The target was a cadherin domain of human protocadherin-15: PATIVAIDEESRNGTILVDNMLIKGTAGGPDPTIELSLKDNVDYWVLMDPVKQMLFLNSTGRVLDRDPPMNIHSIVVQVQCINKKVGTIIYHEVRIVVRDRNDNSPTF

The starting antibody Fv, numbered sequentially along each chain, was: VH: EVQLVQSGPELKKPGASVKVSCKASGYTFTSYKINWVRQAPGQGLEWMGWIKTDTGEPTYADDFKGRFVFSLDTSVSTAYLQISSLKAEDTAVYYCERDNGHDNWGQGTLVTVSS VL: DIQVTQSPSSLSASVGDRVTITCITSTDIPPFLNWYQQKPGKVPKLLISGTHYLWPGVPSRFSGSGSGTDFTLTISSLQPEDVATYYCLQLPTSRLTFGQGTKVEIK

This is the structural model for those sequences.
């Protein structure tokens, strides 16, 4: 099943997208039972901490923007989970919907 | 292809000023901040701050609040570092870097300050 | 204020040795930590992005790991061309912080 989260455009770098993916098993560290990785992570907009099972917005050095030239209205990534014991592979889709930021920019 | 091309080396006397340029190409200049990084001879890398290229708003690391000024000319996709009242300890290589966690560094500009 | 402590400051190892370089952050951070290699007179070169991601074109003997406050760069089998200074870079939302650097030499 897909995880759907919403985030405003221009959100801060490091904004938490998913606080816990709740995937069964332990990834990373000295004795992992699963291996987690991101697939289809276009332009590296998502950063994963596999130990904590967290996803973060990676807007390092740039601003997430719905408007041209970026035109980013959503970000979709696949979290690949490999069971290290049996080798089965499961994909969890994460969809990030980018909302238009309602701000009070000065008009002149 | 993303490129950051910096101005050539500078030899200056104490008390003078210098302006280092960093011309960007291969991407939308105003979509990415520009970092400035200093490396004194034989020393490590030291973050000086960044400038938002869409607004021109600079952020300076604490040790660089004062004589160091970041600026832009977006019409030519260029960022500038100006250092006033130069001191011998300002002798260093100065790098510009486009900060997105990728490998986009200028080639560095050596500024030498000697009496 | 986030502090980054990189260790060791220098090391000397034989070709083929496993080399480990560590960066410790003063607070728990998202894994926004990059590793760079710098040879004398050259610009820094990205090796590992976002703690874990081997940058394209970088030899597979390089790897990164970590979570929380403890981050490592590992060279599984040191080669002569790996003689360089290595830096971690923490990419927080409000500032960037380099580690102090680790000079790697061949015995």
């Amino acid at each position: 099943p897909a995880t759907i989260v919403a985030i405003d455009e221009e959100s801060r770098n490091g904004t938490i997208l998913v606080d816990n993916m709740l995937i069964k098993g332990t990834a990373g560290g000295p004795d992992p039972t699963i291996e987690l990785s991101l697939k289809d992570n276009v332009d590296y907009w998502v950063l994963m901490d596999p130990v904590k099972q967290m996803l973060f917005l990676n807007s390092t050095g740039r601003v997430l923007d719905r408007d041209p030239p970026m035109n980013i209205h959503s970000i979709v990534v696949q979290v690949q989970c490999i069971n290290k014991k049996v080798g089965t592979i499961i994909y969890h889709e994460v969809r990030i919907v980018v909302r238009d930021r309602n701000d009070n920019s000065p008009t002149f | 292809e993303v490129q950051l091309v910096q101005s050539g080396p500078e030899l200056k006397k104490p008390g003078a000023s210098v302006k280092v340029s960093c011309k960007a190409s291969g991407y939308t200049f105003t979509s990415y901040k520009i970092n400035w990084v200093r490396q004194a001879p034989g020393q490590g890398l030291e973050w000086m701050g960044w400038i938002k290229t869409d607004t021109g708003e600079p952020t300076y690391a604490d040790d660089f609040k004062g004589r160091f000024v970041f600026s832009l000319d977006t019409s030519v996709s260029t960022a500038y570092l100006q250092i006033s009242s130069l001191k011998a300890e300002d002798t260093a290589v100065y790098y510009c870097e486009r900060d997105n966690g990728h490998d986009n560094w200028g080639q560095g500009t050596l500024v030498t300050v000697s009496s | 204020d986030i502090q980054v402590t990189q260790s060791p400051s220098s090391l000397s190892a034989s070709v083929g040795d496993r080399v480990t370089i560590t960066c410790i952050t003063s607070t728990d951070i998202p894994p926004f930590l990059n590793w760079y290699q710098q040879k004398p007179g050259k610009v820094p070169k990205l090796l590992i992005s976002g703690t874990h991601y081997l940058w394209p074109g970088v030899p597979s003997r390089f790897s990164g790991s970590g979570s929380g406050t403890d981050f490592t760069l590992t060279i599984s089998s040191l080669q002569p061309e790996d003689v360089a200074t290595y830096y971690c870079l923490q990419l927080p939302t409000s500032r960037l912080t380099f580690g102090q650097g680790t000079k790697v030499e061949i015995k």

All structures and binding effects described here came from computational prediction, and none was measured.

Tyrosine in place of light-chain His52, in CDR-L2, was predicted to be helpful. Both residues packed against target Pro50, and the larger tyrosine ring may have covered its nonpolar surface better. Heavy-chain Thr28 lost contact with target Pro69. This variant became the running best.

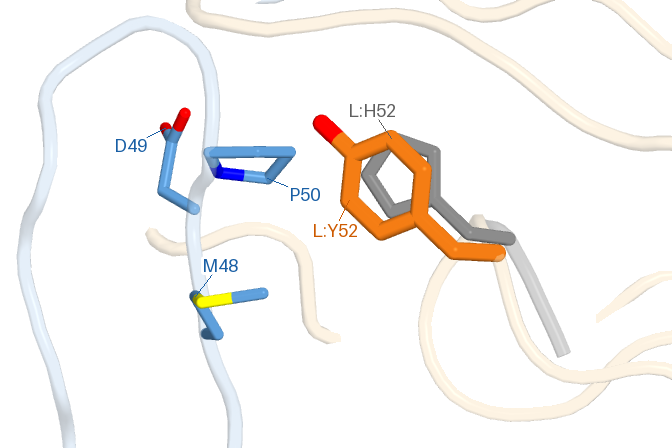
Tyrosine (orange) in place of light-chain His52 (gray), with target Met48, Asp49 and Pro50 (blue). Throughout, dashed lines are the polar contacts of just the one model drawn; only those that persist from model to model count as bonds in the text.

A variant with arginine in place of heavy-chain Lys52 (CDR-H2) and glycine in place of heavy-chain Asp99 (CDR-H3) outperformed the running best in silico. Neither lysine nor arginine touched the target consistently. Asp99 had packed against target Gly61 and formed a backbone hydrogen bond with it, whereas glycine only grazed target Thr60 and Gly61. The contacts did not explain the gain, and neither change could be credited alone. Both were carried forward.

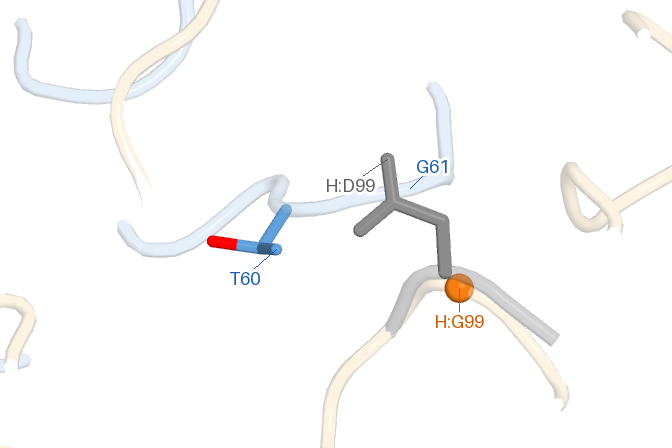
Glycine in place of heavy-chain Asp99, with target Thr60 and Gly61.

Methionine in place of light-chain Tyr52, together with isoleucine in place of light-chain Trp55, underperformed in silico by a wide margin. Methionine still lay against target Pro50, but isoleucine did not preserve the tryptophan's packing on target Tyr44. Flat rings suit both proline and tyrosine surfaces, so either change to CDR-L2 could have been costly. Neither was kept.

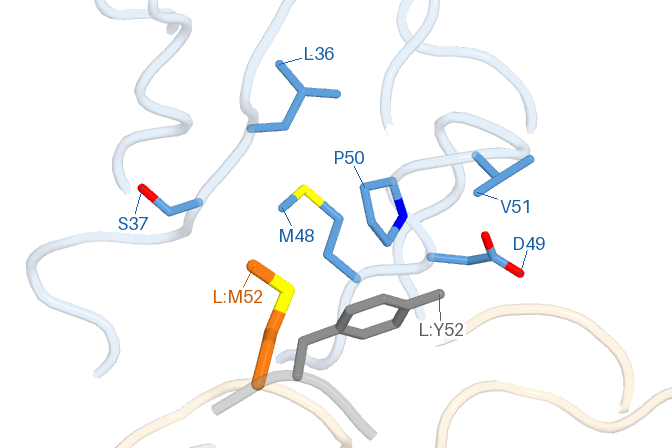
Methionine in place of light-chain Tyr52, with target Leu36, Ser37, Met48, Asp49, Pro50 and Val51.

Isoleucine in place of light-chain Leu91, in CDR-L3, was predicted to be harmful and was discarded. Leucine had only brushed target Asn13, while isoleucine packed against target Thr60. The added contact did not account for the decline, although a side chain that branches close to the backbone may have fitted this loop less well.

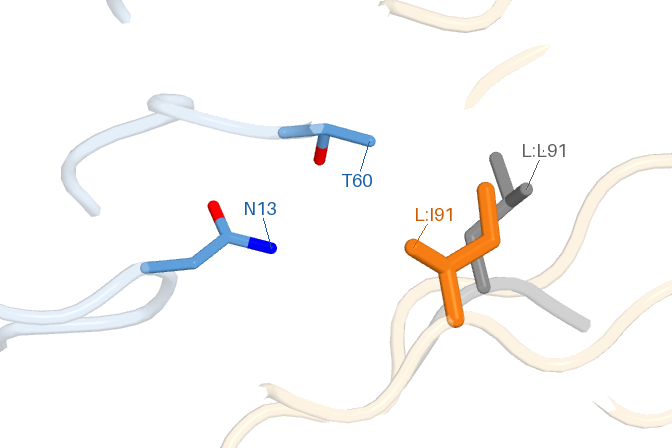
Isoleucine in place of light-chain Leu91, with target Asn13 and Thr60.

With histidine back in place of light-chain Tyr52, the design underperformed the running best severely in silico. Tyrosine had rested on target Pro50, but the histidine variant could not be placed on the target with confidence, so its contacts were uncertain. The result supported the earlier preference for the larger ring, and tyrosine stayed.

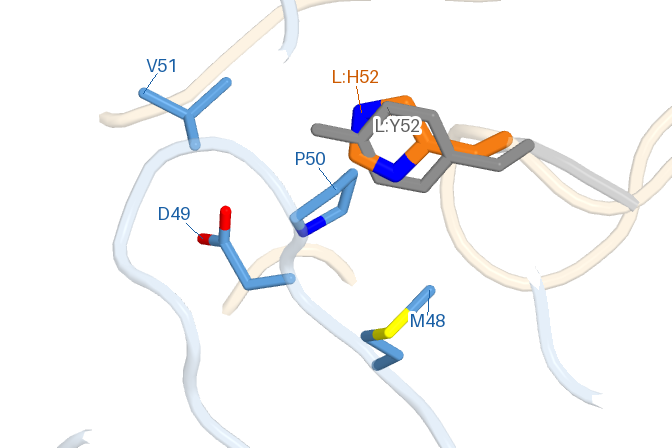
Histidine in place of light-chain Tyr52, overlaid on the earlier design's pose, with target Met48, Asp49, Pro50 and Val51.

Phenylalanine in place of light-chain Pro92, in CDR-L3, was predicted to be helpful. Proline had made no lasting contact, whereas phenylalanine packed against target Gly14 and formed a backbone hydrogen bond to target Asn13. Light-chain Leu91 gained backbone hydrogen bonds to target Asn13 and Thr60, while light-chain Thr93 stopped packing on that asparagine. Removing proline frees a backbone amide and relaxes a constraint on the loop, which may have let CDR-L3 settle against the target. This variant became the running best.

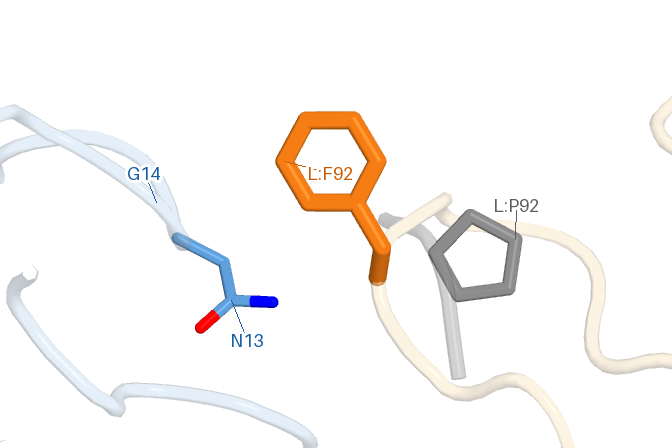
Phenylalanine in place of light-chain Pro92, with target Asn13 and Gly14.

Leucine in place of light-chain Phe32, in CDR-L1, was predicted to be harmless but offered no gain. The ring had spanned target Asn13, Gly14, Leu47, Phe56 and Asn58, of which leucine reached only Leu47 and Asn58. A smaller hydrophobic side chain was apparently sufficient. The running best retained phenylalanine.

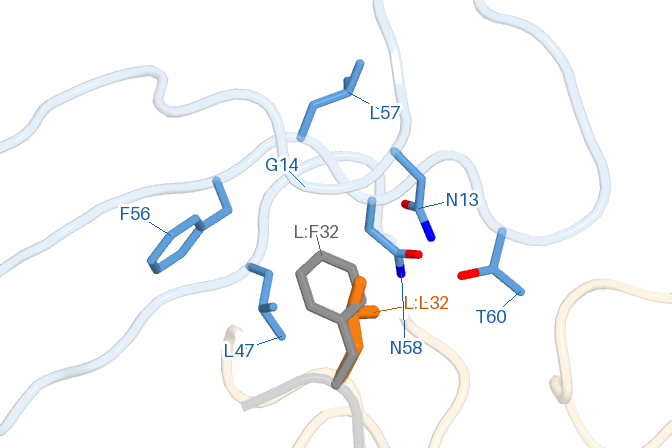
Leucine in place of light-chain Phe32, with target Asn13, Gly14, Leu47, Phe56, Leu57, Asn58 and Thr60.

The variant with leucine in place of light-chain Gly50, in CDR-L2, underperformed in silico and was dropped. Leucine packed against target Leu47, which glycine had scarcely reached. However, light-chain Tyr53 lost its packing on target Tyr44, and light-chain Leu91 lost its backbone hydrogen bond to target Thr60. The added bulk probably disturbed the fit of these nearby residues.

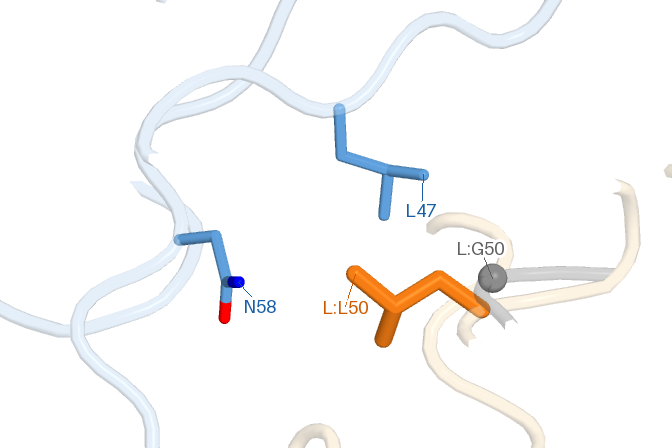
Leucine in place of light-chain Gly50, with target Leu47 and Asn58.

Combining phenylalanine in place of heavy-chain Tyr32 (CDR-H1) with histidine in place of light-chain Gly50 was predicted to be harmful. Phenylalanine packed against target Arg62 as tyrosine had. Histidine packed on target Leu47 and hydrogen-bonded to target Asn58 and Thr60, but light-chain Tyr53 and Trp55 lost target Tyr44, and heavy-chain Thr28 lost target Pro69. Crowding at light-chain position 50 was again plausible, though the heavy-chain change may have contributed. Neither was retained.

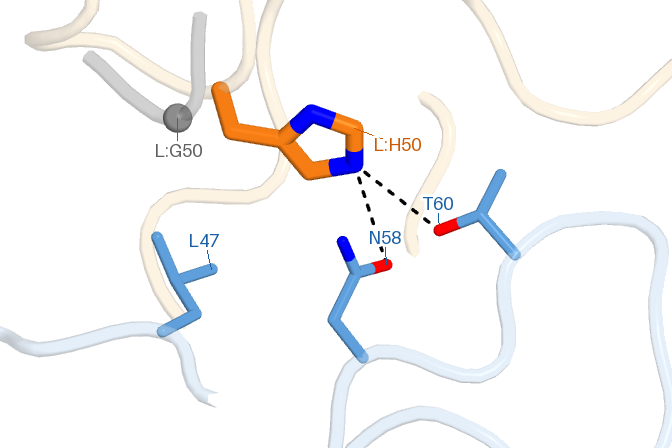
Histidine in place of light-chain Gly50, with target Leu47, Asn58 and Thr60.

Histidine in place of heavy-chain Asn100, in CDR-H3, made no appreciable difference in silico. Asparagine had skimmed target Thr60, Gly61 and Arg62, whereas histidine packed against the arginine. Heavy-chain Trp50 also came to lie against target Gly61. Closer contact with this target loop seemed to add little, and the running best stood.

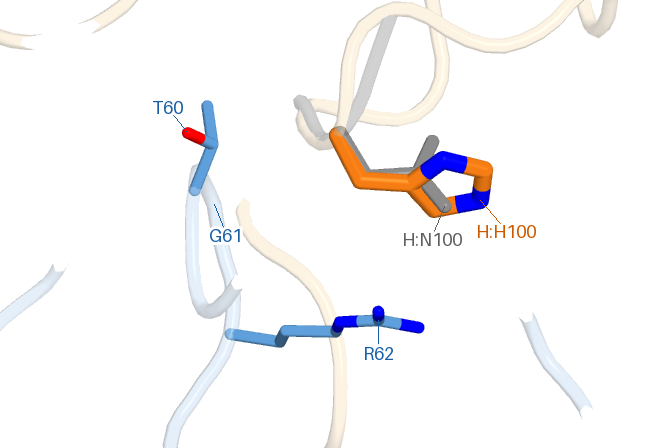
Histidine in place of heavy-chain Asn100, with target Thr60, Gly61 and Arg62.

Tyrosine in place of heavy-chain Ser31, in CDR-H1, was predicted to be harmless, without being helpful. Serine had lightly touched target Gly61, Arg62, Val63, Pro69 and Met70. Tyrosine packed against Pro69 and Met70 and hydrogen-bonded to target Asp65, while heavy-chain Thr28 lost its own contact with that proline. One interaction may largely have replaced another, and the change was not adopted.

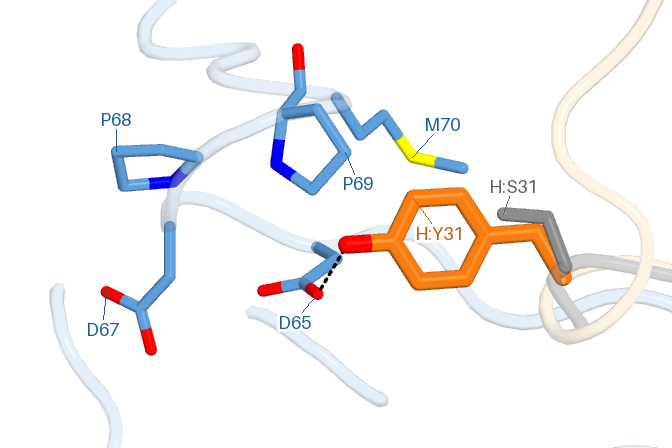
Tyrosine in place of heavy-chain Ser31, with target Asp65, Asp67, Pro68, Pro69 and Met70.

A variant carrying histidine in place of heavy-chain Gly99 performed about as well as the running best in silico. Glycine had grazed target Thr60 and Gly61, and histidine grazed only Thr60. The position evidently had room for a side chain but drew no benefit from this one, so glycine remained.

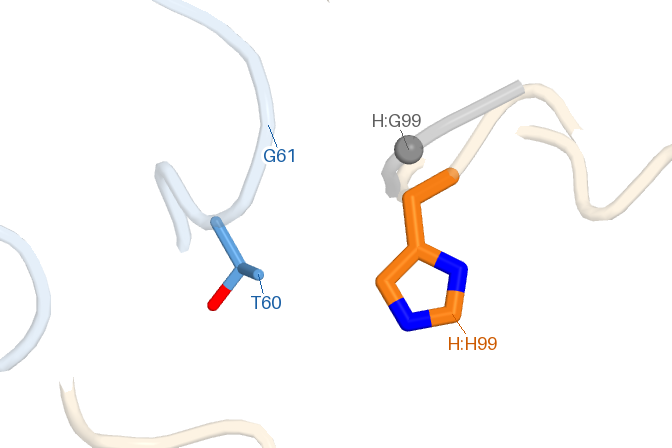
Histidine in place of heavy-chain Gly99, with target Thr60 and Gly61.

For tyrosine in place of light-chain Phe32, the predicted effect was neutral. The ring kept its packing on target Asn13, Gly14, Leu47 and Phe56 and exchanged target Asn58 for Leu57. Tyrosine also hydrogen-bonded to the backbone of Gly14 and Leu57. Light-chain Tyr52 gained packing on target Asp49, but light-chain Phe92 lost its backbone hydrogen bond to target Asn13. That loss, or the cost of stripping water from the hydroxyl, may have offset the gains. The running best was unchanged.

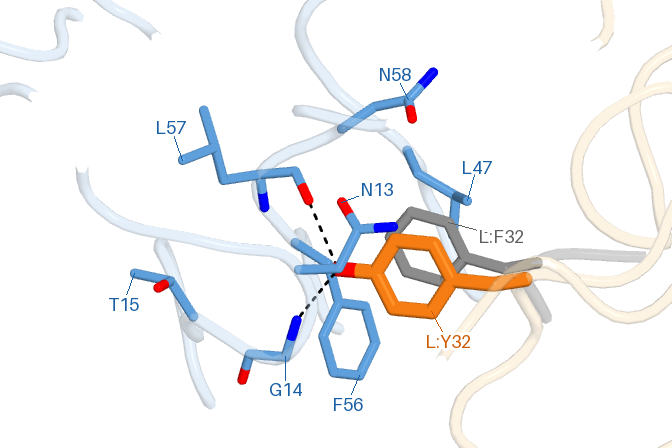
Tyrosine in place of light-chain Phe32, with target Asn13, Gly14, Thr15, Leu47, Phe56, Leu57 and Asn58.

Tyrosine in place of heavy-chain Gly99, paired with phenylalanine in place of light-chain Gly50, underperformed in silico. Where the glycines had made only glancing contact, tyrosine packed against target Thr60 and Gly61, and phenylalanine against target Leu47, Asn58 and Thr60. Meanwhile, heavy-chain His102 and light-chain Tyr53 lost target Tyr44, and heavy-chain Thr28 lost target Pro69. The changes could not be separated, but every replacement of light-chain Gly50 had now coincided with reduced packing on target Tyr44. Both glycines were kept.

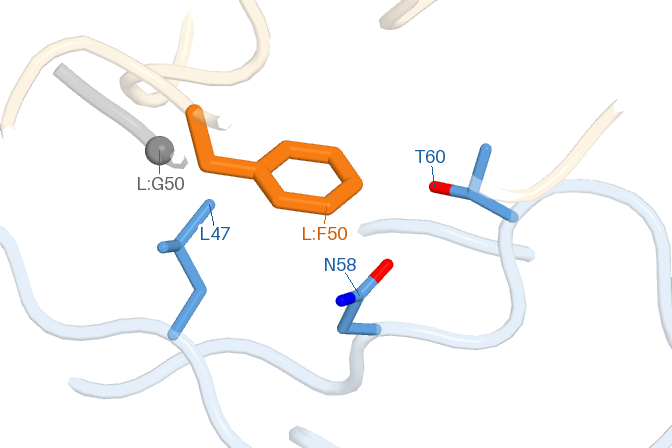
Phenylalanine in place of light-chain Gly50, with target Leu47, Asn58 and Thr60.

Phenylalanine in place of light-chain Pro30, in CDR-L1, was predicted to be strongly harmful and was set aside. Proline had packed against target Phe56. With phenylalanine the antibody shifted on the target, and the new residue met target Leu22 and His92 and formed a backbone hydrogen bond with target Lys24. Light-chain Pro31 lost contact with target Asp49, and light-chain Leu91 no longer packed on target Thr60. The compact, rigid proline had probably helped to shape the loop for its original site.

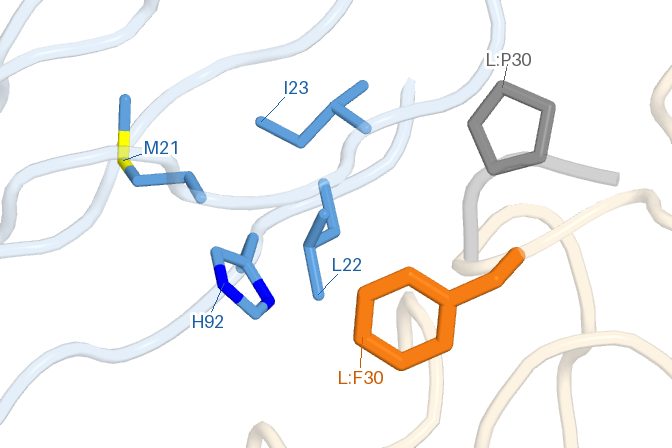
Phenylalanine in place of light-chain Pro30, with the earlier binder overlaid on the new pose and target Met21, Leu22, Ile23 and His92 shown.

Alanine in place of heavy-chain Ser31 was predicted to be harmless, with no advantage over the running best. Like serine, it lightly touched target Gly61, Arg62, Val63 and Met70, though it no longer reached Pro69. Heavy-chain Trp50 gained packing on target Gly61. The serine hydroxyl appeared dispensable, but the change was not carried forward.

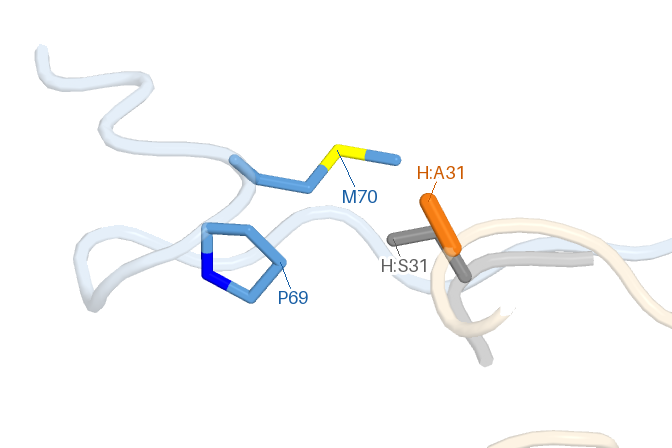
Alanine in place of heavy-chain Ser31, with target Pro69 and Met70.

The best design overall carried heavy-chain Arg52 and Gly99 and light-chain Tyr52 and Phe92. It far outperformed the starting antibody in silico, and its interface was predicted with confidence.

Its sequence was: VH: EVQLVQSGPELKKPGASVKVSCKASGYTFTSYKINWVRQAPGQGLEWMGWIRTDTGEPTYADDFKGRFVFSLDTSVSTAYLQISSLKAEDTAVYYCERGNGHDNWGQGTLVTVSS VL: DIQVTQSPSSLSASVGDRVTITCITSTDIPPFLNWYQQKPGKVPKLLISGTYYLWPGVPSRFSGSGSGTDFTLTISSLQPEDVATYYCLQLFTSRLTFGQGTKVEIK

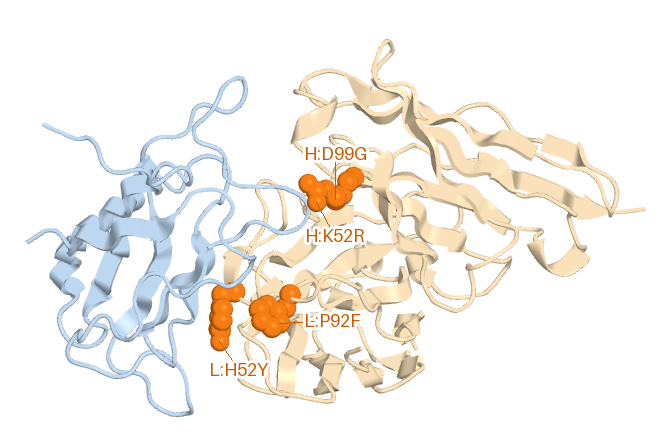
The final complex, with the target in pale blue, the antibody in pale orange and the side chains that differ from the start as orange spheres.

Taken together, the predictions favored an interface carried mainly by light-chain rings. In CDR-L2 they favored Tyr52 against target Pro50 and retention of Tyr53 and Trp55 against target Tyr44, which heavy-chain His102 also touched. In CDR-L1, Pro30 and Pro31 covered target Phe56, and position 32 accepted phenylalanine, tyrosine or leucine beside target Leu47. In CDR-L3, the preference was for Leu91 and Phe92, with backbone hydrogen bonds to the target around Asn13 and Thr60. Light-chain Ser67 supplied a hydrogen bond to target Asp49, and heavy-chain Thr28, Tyr32 and Lys33 met target Pro69, Arg62 and Gly61, respectively, although their individual contributions were not isolated. Heavy-chain positions 31, 99 and 100 tolerated the single changes tried without gaining from them.

The predictions disfavored bulk at light-chain Gly50, phenylalanine in place of light-chain Pro30, isoleucine at light-chain position 91, histidine at light-chain position 52, and removing the rings of light-chain Tyr52 and Trp55 together. New contacts were generally not favored when they came at the expense of packing on target Tyr44 or of the established pose.